Q: What is the starting design, and how does it sit on its target?
The target is a Por secretion system C-terminal sorting domain from Raineya orbicola: MYNPVLENWAVERVYPNPAQNKANIDLVALFDENYTIKLFNLQGIEMYEQKGSINKGFNQIEVQFGNNLPKGTYLLLLTTPSQMYQHKLIVQ
The binder is a nanobody: EVQLVESGGGLVQAGGSLRLFCAASGFTVSDYNFAWLRQAPGKRREWVALILFGVAPQYADSVKDRFTISRDNAKNTVSLQMNSLKPEDTAIYFCARITDNRLSLWGQGTQVTVSS

The predicted pose of the binder on its target:
Amino acid sequence: MYNPVLENWAVERVYPNPAQNKANIDLVALFDENYTIKLFNLQGIEMYEQKGSINKGFNQIEVQFGNNLPKGTYLLLLTTPSQMYQHKLIVQ
Amino acid sequence: EVQLVESGGGLVQAGGSLRLFCAASGFTVSDYNFAWLRQAPGKRREWVALILFGVAPQYADSVKDRFTISRDNAKNTVSLQMNSLKPEDTAIYFCARITDNRLSLWGQGTQVTVSS
């Protein structure tokens, strides 16, 4: 089996988890891309969306979902045209 | 023995529709997440549709509202319905299985050519 997609970036960590009103994503990228971050609740409903840029090198993306997001478990989905990454995020 | 095989590609006129199929062997499609990706000549491969547990299917902005990804558990396939096709959709389309945030298995791809 072979992965034919050139991997651009890799997530190193997502913190804090649990989070209150924001979380950080640390990642390293080989080239610039534009990202989309979405949070989905357990019913699969999109509750938050944020867009921005990934730059070559080290990135810390602050996901600023705020105080109005209901407490609970969310699926965090980070995408760029080249790649996707999902992570369980607990908001408390 | 574990494989994905894409089919359903071909030549279609702009504004037309096409349905791609991805047949899985050696594992059950209901157990995994999937992506459809495409690669046009001279361009980087990009995902166009994601079917992930626990969320509504996701689509790249360029195909949103025109493409639909689905599973057919009875036939053990994943499909991509493509409507309102544009010449810019011309590409080789690949079905891929997702495991642990990585593409873990790929098909050989199927060519879609959209003529103006």

A: All structures and outcomes here come from a structural model, so they are plausible but untested predictions. Residues are numbered sequentially along each chain, without an antibody scheme.

The nanobody lies across the target's strands. In its framework, Trp47 hydrogen-bonds to the backbone of target Thr80 and Pro81, while Gln58 of CDR2 and framework Asp61 engage target Lys38 and Lys51. CDR2 also covers target Phe40 and Leu77, and joins CDR3 around target Met84.

Q: In CDR1, Asn33 grazes target Gln86. What does Asn33Asp do?

A: It is expected to reduce affinity sharply, although Asp33 forms a hydrogen bond to Gln86. That bond may not repay the cost of partly burying a charge.

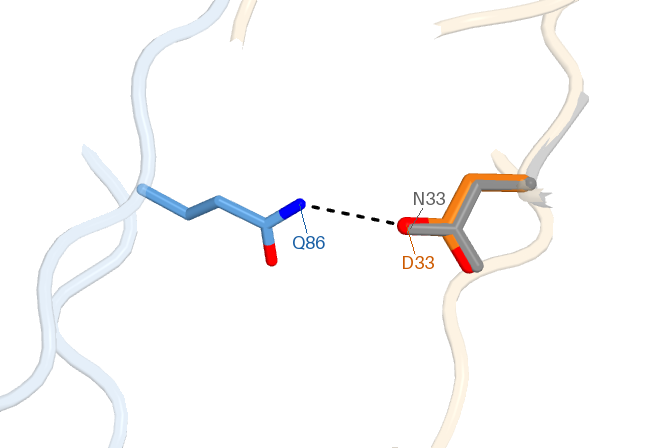
Asn33Asp beside target Gln86, with the old side chain gray, the new one orange and target residues blue. Here and below, any dashes link polar atoms that lie close in one sampled model; only those that persist from model to model count as bonds in the text.

Q: Phe53 in CDR2 brushes target Leu75. What about Phe53Gln?

A: Predicted affinity decreases. Gln53 finds no lasting contact, so the ring may offer useful hydrophobic cover or support the loop.

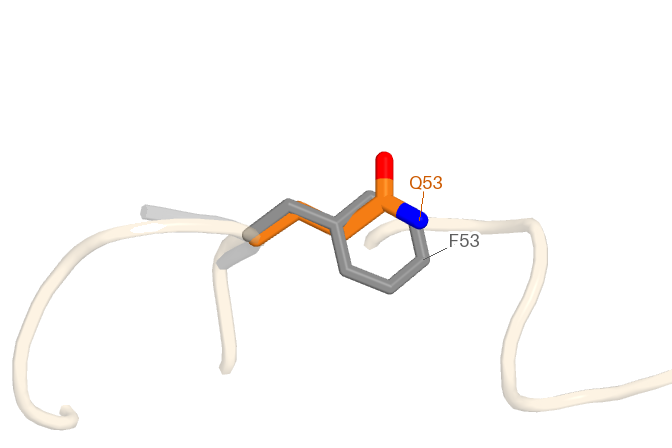
Phe53Gln, with no target residue near enough to draw.

Q: And Val55Thr, where the CDR2 valine rests on target Phe40?

A: The modelled interface deteriorates badly. Thr55 touches both Phe40 and target Leu75, but probably sets a hydroxyl against a greasy surface that cannot satisfy it.

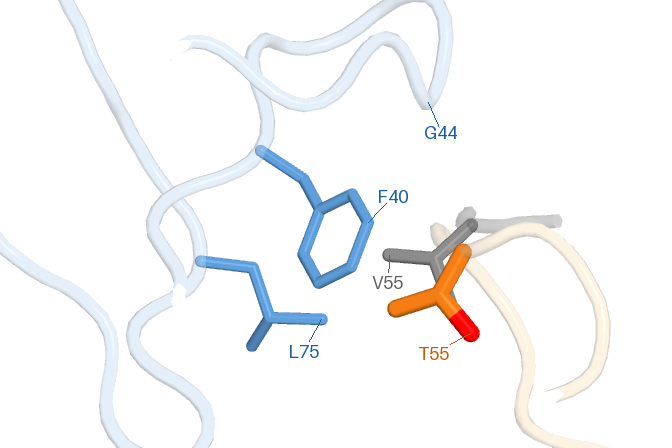
Val55Thr with target Phe40, Gly44 and Leu75.

Q: Suppose Val55Ile comes with Gly54Ala, at a glycine skimming target Asn41, Gln43 and Gly44?

A: The pair is expected to enhance affinity and becomes the baseline. Ile55 spans target Phe40 and Leu75, while Ala54 just reaches Gly44. Added nonpolar contact or a stiffer loop could be responsible; this mutant cannot separate them.

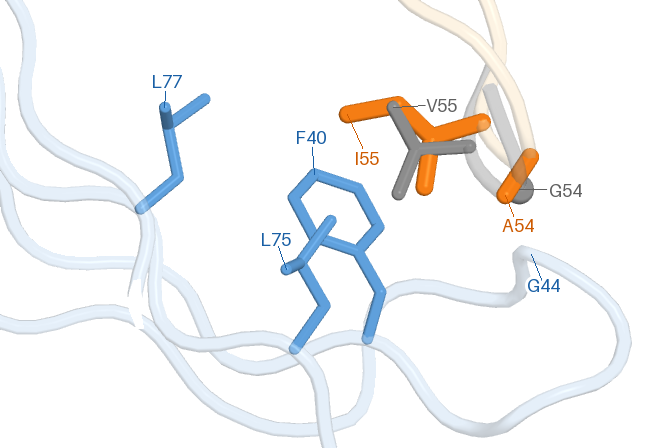
Gly54Ala and Val55Ile near target Phe40, Gly44, Leu75 and Leu77.

Q: Neighboring Ala56 has no consistent target contact. How does Ala56Pro fare?

A: It is predicted to boost binding and joins the baseline. Pro56 settles against target Phe40 and Gly44, and its ring may also hold CDR2 in a suitable shape.

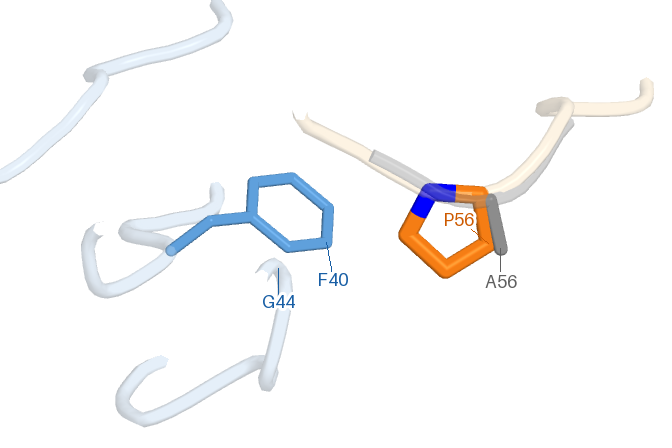
Ala56Pro with target Phe40 and Gly44.

Q: Leu50 of CDR2 lies against target Met84. What follows from Leu50His?

A: Predicted affinity decreases steeply. His50 keeps the contact, but a rigid, polar ring likely suits methionine poorly. The nanobody's Lys64 also ends up near target Lys38, a possible source of repulsion.

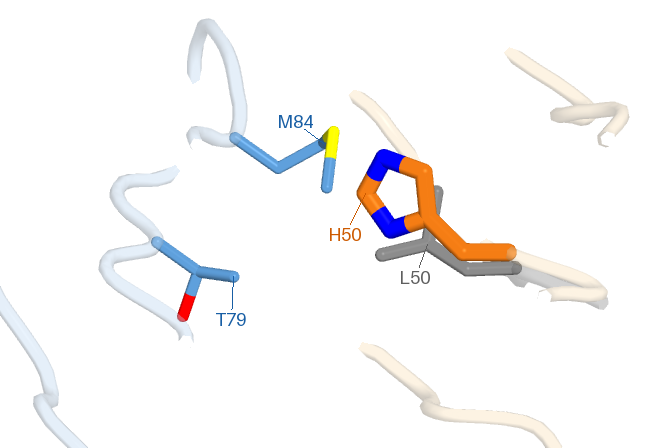
Leu50His with target Thr79 and Met84.

Q: Leu52 now touches target Leu77, Met84 and Gln86, while Asp100 in CDR3 has no stable partner. What of Leu52Phe with Asp100His?

A: Together they are expected to hurt. Phe52 keeps Leu77 and Gln86 but loses Met84, and His100 stays unengaged. The ring may fit less well, though either mutation could be responsible.

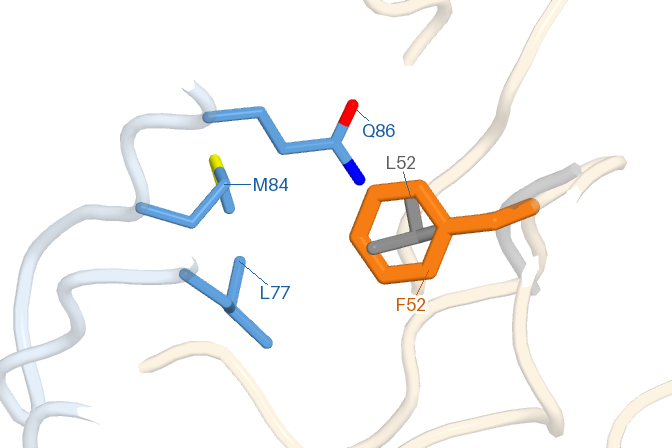
Leu52Phe with target Leu77, Met84 and Gln86.

Q: And Leu52Thr alone, at that same three-way contact?

A: This is predicted to diminish binding greatly. Thr52 only grazes target Gln86, and seems too short and polar to cover Leu77 and Met84.

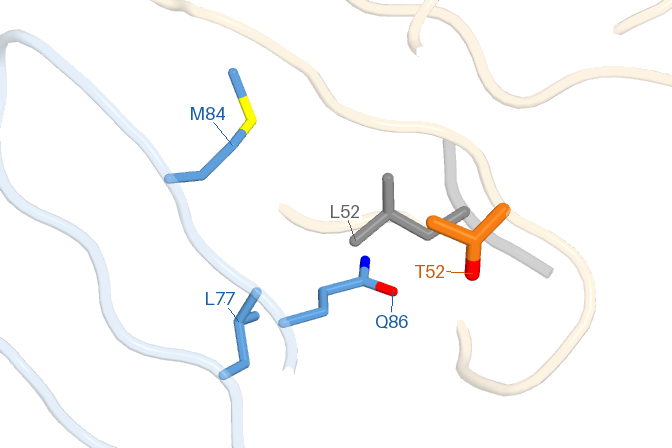
Leu52Thr with target Leu77, Met84 and Gln86.

Q: Asn101 in CDR3 leans on target Tyr85 and hydrogen-bonds to the backbone of Gln86. What does Asn101Met change?

A: The modelled interface deteriorates severely. Met101 touches both residues, but the hydrogen bond is gone. This strand apparently needs a polar partner for its backbone.

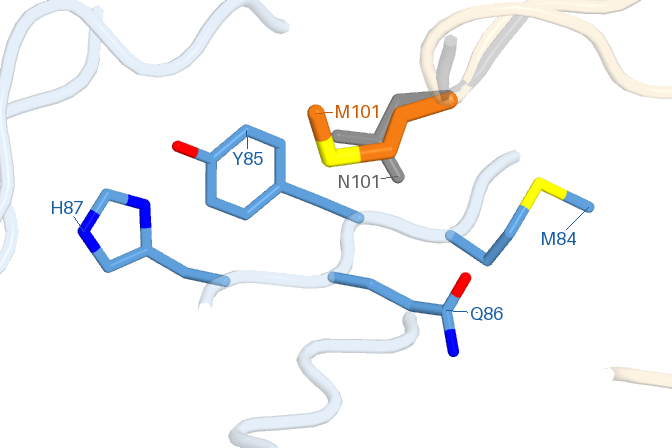
Asn101Met along target Met84, Tyr85, Gln86 and His87.

Q: Ala54 lightly meets target Gly44, and Ile55 covers target Phe40 and Leu75. What about Ala54Leu with Ile55Lys?

A: A large decrease in affinity is predicted, and the model cannot place the nanobody reliably. Crowding at 54 or charge on the hydrophobic patch might contribute, but no dependable contacts show which.

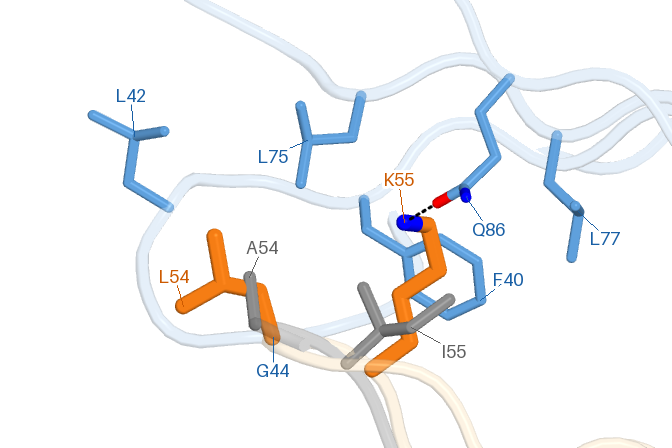
Ala54Leu and Ile55Lys near target Phe40, Gly44, Leu75 and Leu77.

Q: What if Ile55Val restores the original residue over target Phe40 and Leu75?

A: Predicted affinity is essentially unchanged, and the baseline keeps isoleucine. Val55 retains only Phe40, so reaching Leu75 seems dispensable. Ala54 may therefore have mattered in the earlier pair, although Pro56 has since changed the setting.

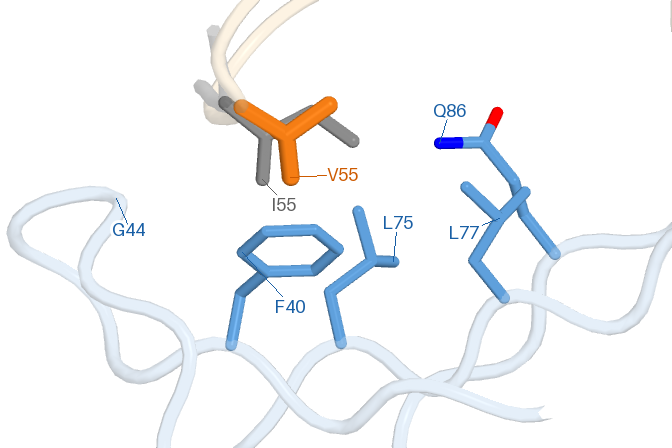
Ile55Val near target Phe40, Leu75 and Leu77.

Q: In the baseline, Leu103 of CDR3 contacts target Val5. How does Leu103Tyr do?

A: It is expected to help and is carried forward. Tyr103 lies against target Gln83 and Met84 and hydrogen-bonds to the backbone of Ser82. A broad ring with a polar tip appears to suit this spot, even though the nanobody's Leu52 loses Met84.

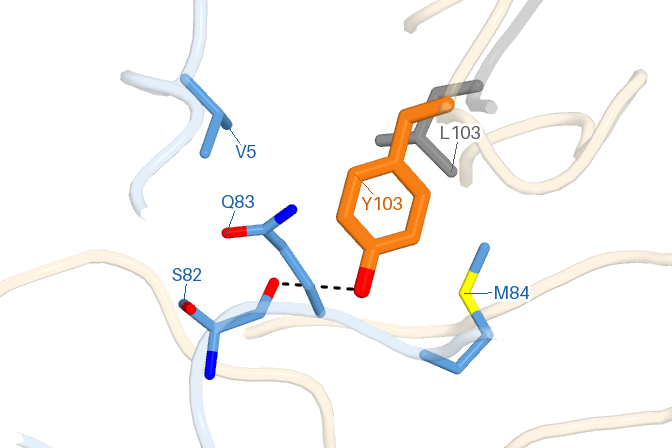
Leu103Tyr with target Val5, Ser82, Gln83 and Met84.

Q: And Ile55Gly, removing the side chain that meets target Phe40 and Leu75?

A: That is expected to reduce affinity. Gly55 merely skims Leu75. The nanobody's Gln58 picks up Phe40, but presumably cannot replace the hydrophobic cover, and glycine may loosen the loop.

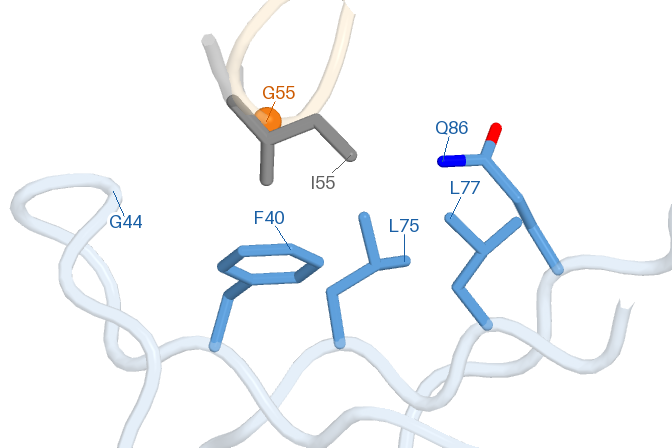
Ile55Gly near target Phe40, Leu75 and Leu77.

Q: Ile98 in CDR3 sits against target Met84. What happens with Ile98Leu?

A: The modelled interface is about as good as before, and Ile98 stays. Leu98 also meets Met84, suggesting that either shape serves, although nanobody residues Leu52 and Tyr103 each lose a contact.

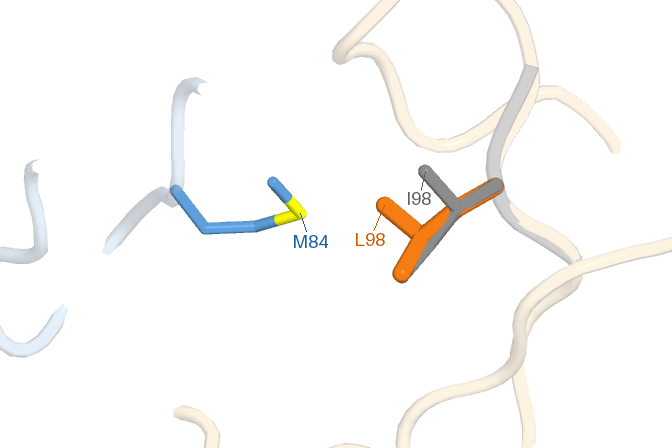
Ile98Leu beside target Met84.

Q: Leu52 contacts target Leu77 and Gln86, and Phe53 brushes target Leu75 and Gln86. What about Leu52Lys with Phe53Lys?

A: Predicted affinity decreases drastically, and no trustworthy binding arrangement emerges. Two charges facing leucines are plausibly costly, but their separate effects are unknown.

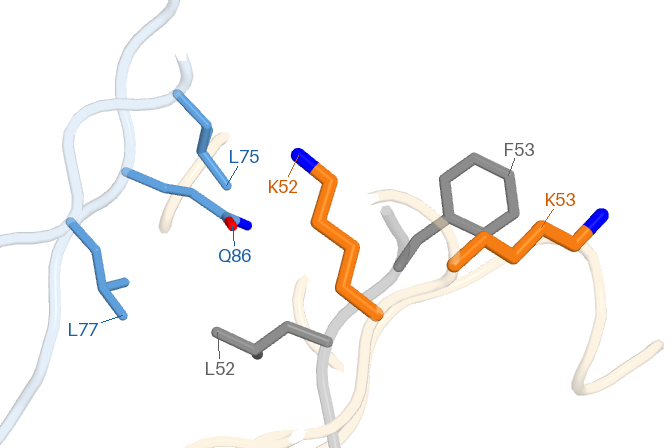
Leu52Lys and Phe53Lys near target Leu75, Leu77 and Gln86.

Q: Leu50 meets target Met84, and Pro56 meets target Phe40 and Gly44. How do Leu50Phe and Pro56Met fare together?

A: They are predicted to diminish binding. Phe50 keeps Met84, while the nanobody's Tyr103 loses it, and Met56 makes no lasting contact. Losing proline or crowding Met84 could each explain this.

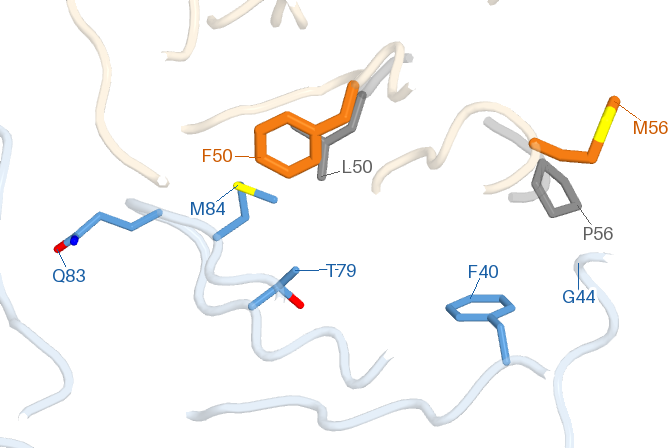
Leu50Phe and Pro56Met near target Phe40, Gly44 and Met84.

Q: Asn33 grazes target Gln86, and Tyr103 engages target Ser82, Gln83 and Met84. What of Asn33Gln with Tyr103Asn?

A: The modelled interface deteriorates. Gln33 still grazes Gln86, whereas Asn103 gives up all three partners and only brushes target Glu7. That loss is the likelier cause, though it is not isolated.

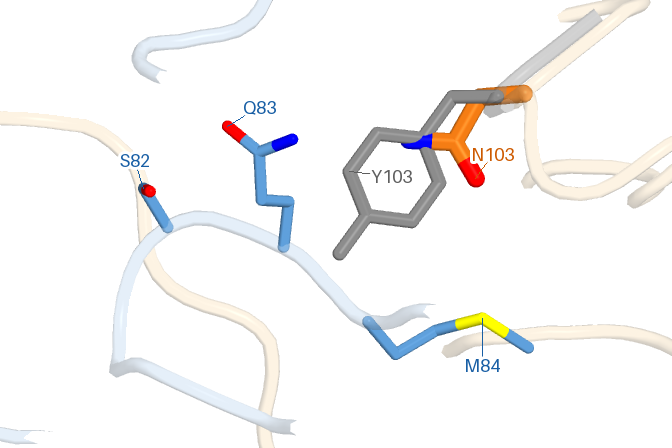
Tyr103Asn with target Ser82, Gln83 and Met84.

Q: Asn101 and Tyr103 hydrogen-bond to the target backbone at Gln86 and Ser82, respectively. What do Asn101Tyr and Tyr103Gln do?

A: The combination is expected to hurt substantially. Tyr101 has no stable partner and Gln103 just reaches target Val5. With both bonds gone, CDR3 probably loses its hold on this stretch.

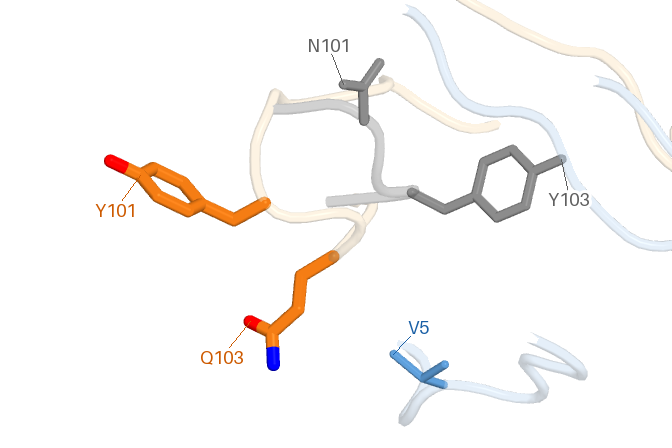
Asn101Tyr and Tyr103Gln near target Val5, with the old binder overlaid on the new pose.

Q: Which design comes out best overall?

A: The one carrying Gly54Ala, Val55Ile, Ala56Pro and Leu103Tyr: EVQLVESGGGLVQAGGSLRLFCAASGFTVSDYNFAWLRQAPGKRREWVALILFAIPPQYADSVKDRFTISRDNAKNTVSLQMNSLKPEDTAIYFCARITDNRYSLWGQGTQVTVSS

Its predicted affinity is far above the starting design's, and its interface is modelled with confidence. It also shows a salt bridge from its Arg102 to target Glu7.

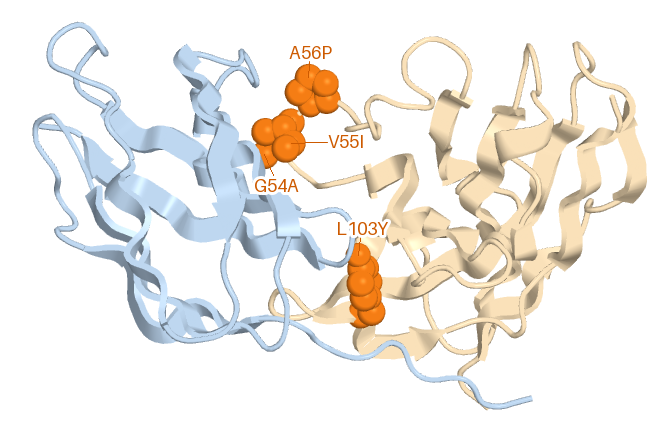
The final complex, with the target pale blue, the binder pale orange and side chains that differ from the start as orange spheres.

Q: So what does this target want from a binder?

A: The predictions favor nonpolar cover from CDR2 over target Phe40, Leu75, Leu77 and Met84: leucine at 50 and 52, phenylalanine at 53, isoleucine or valine at 55, and proline at 56, with a small alanine at 54.

In CDR3, they favor isoleucine or leucine at 98 against target Met84, and side chains that hydrogen-bond to the target backbone: asparagine at 101 and tyrosine at 103. The nanobody's Trp47, Gln58 and Asp61 keep their hydrogen bonds or salt bridge in the final model, but were never varied.

The predictions disfavor polar or charged replacements on the hydrophobic patch, aspartate at 33, removing the side chain at 55, and trading a backbone hydrogen bond for extra bulk.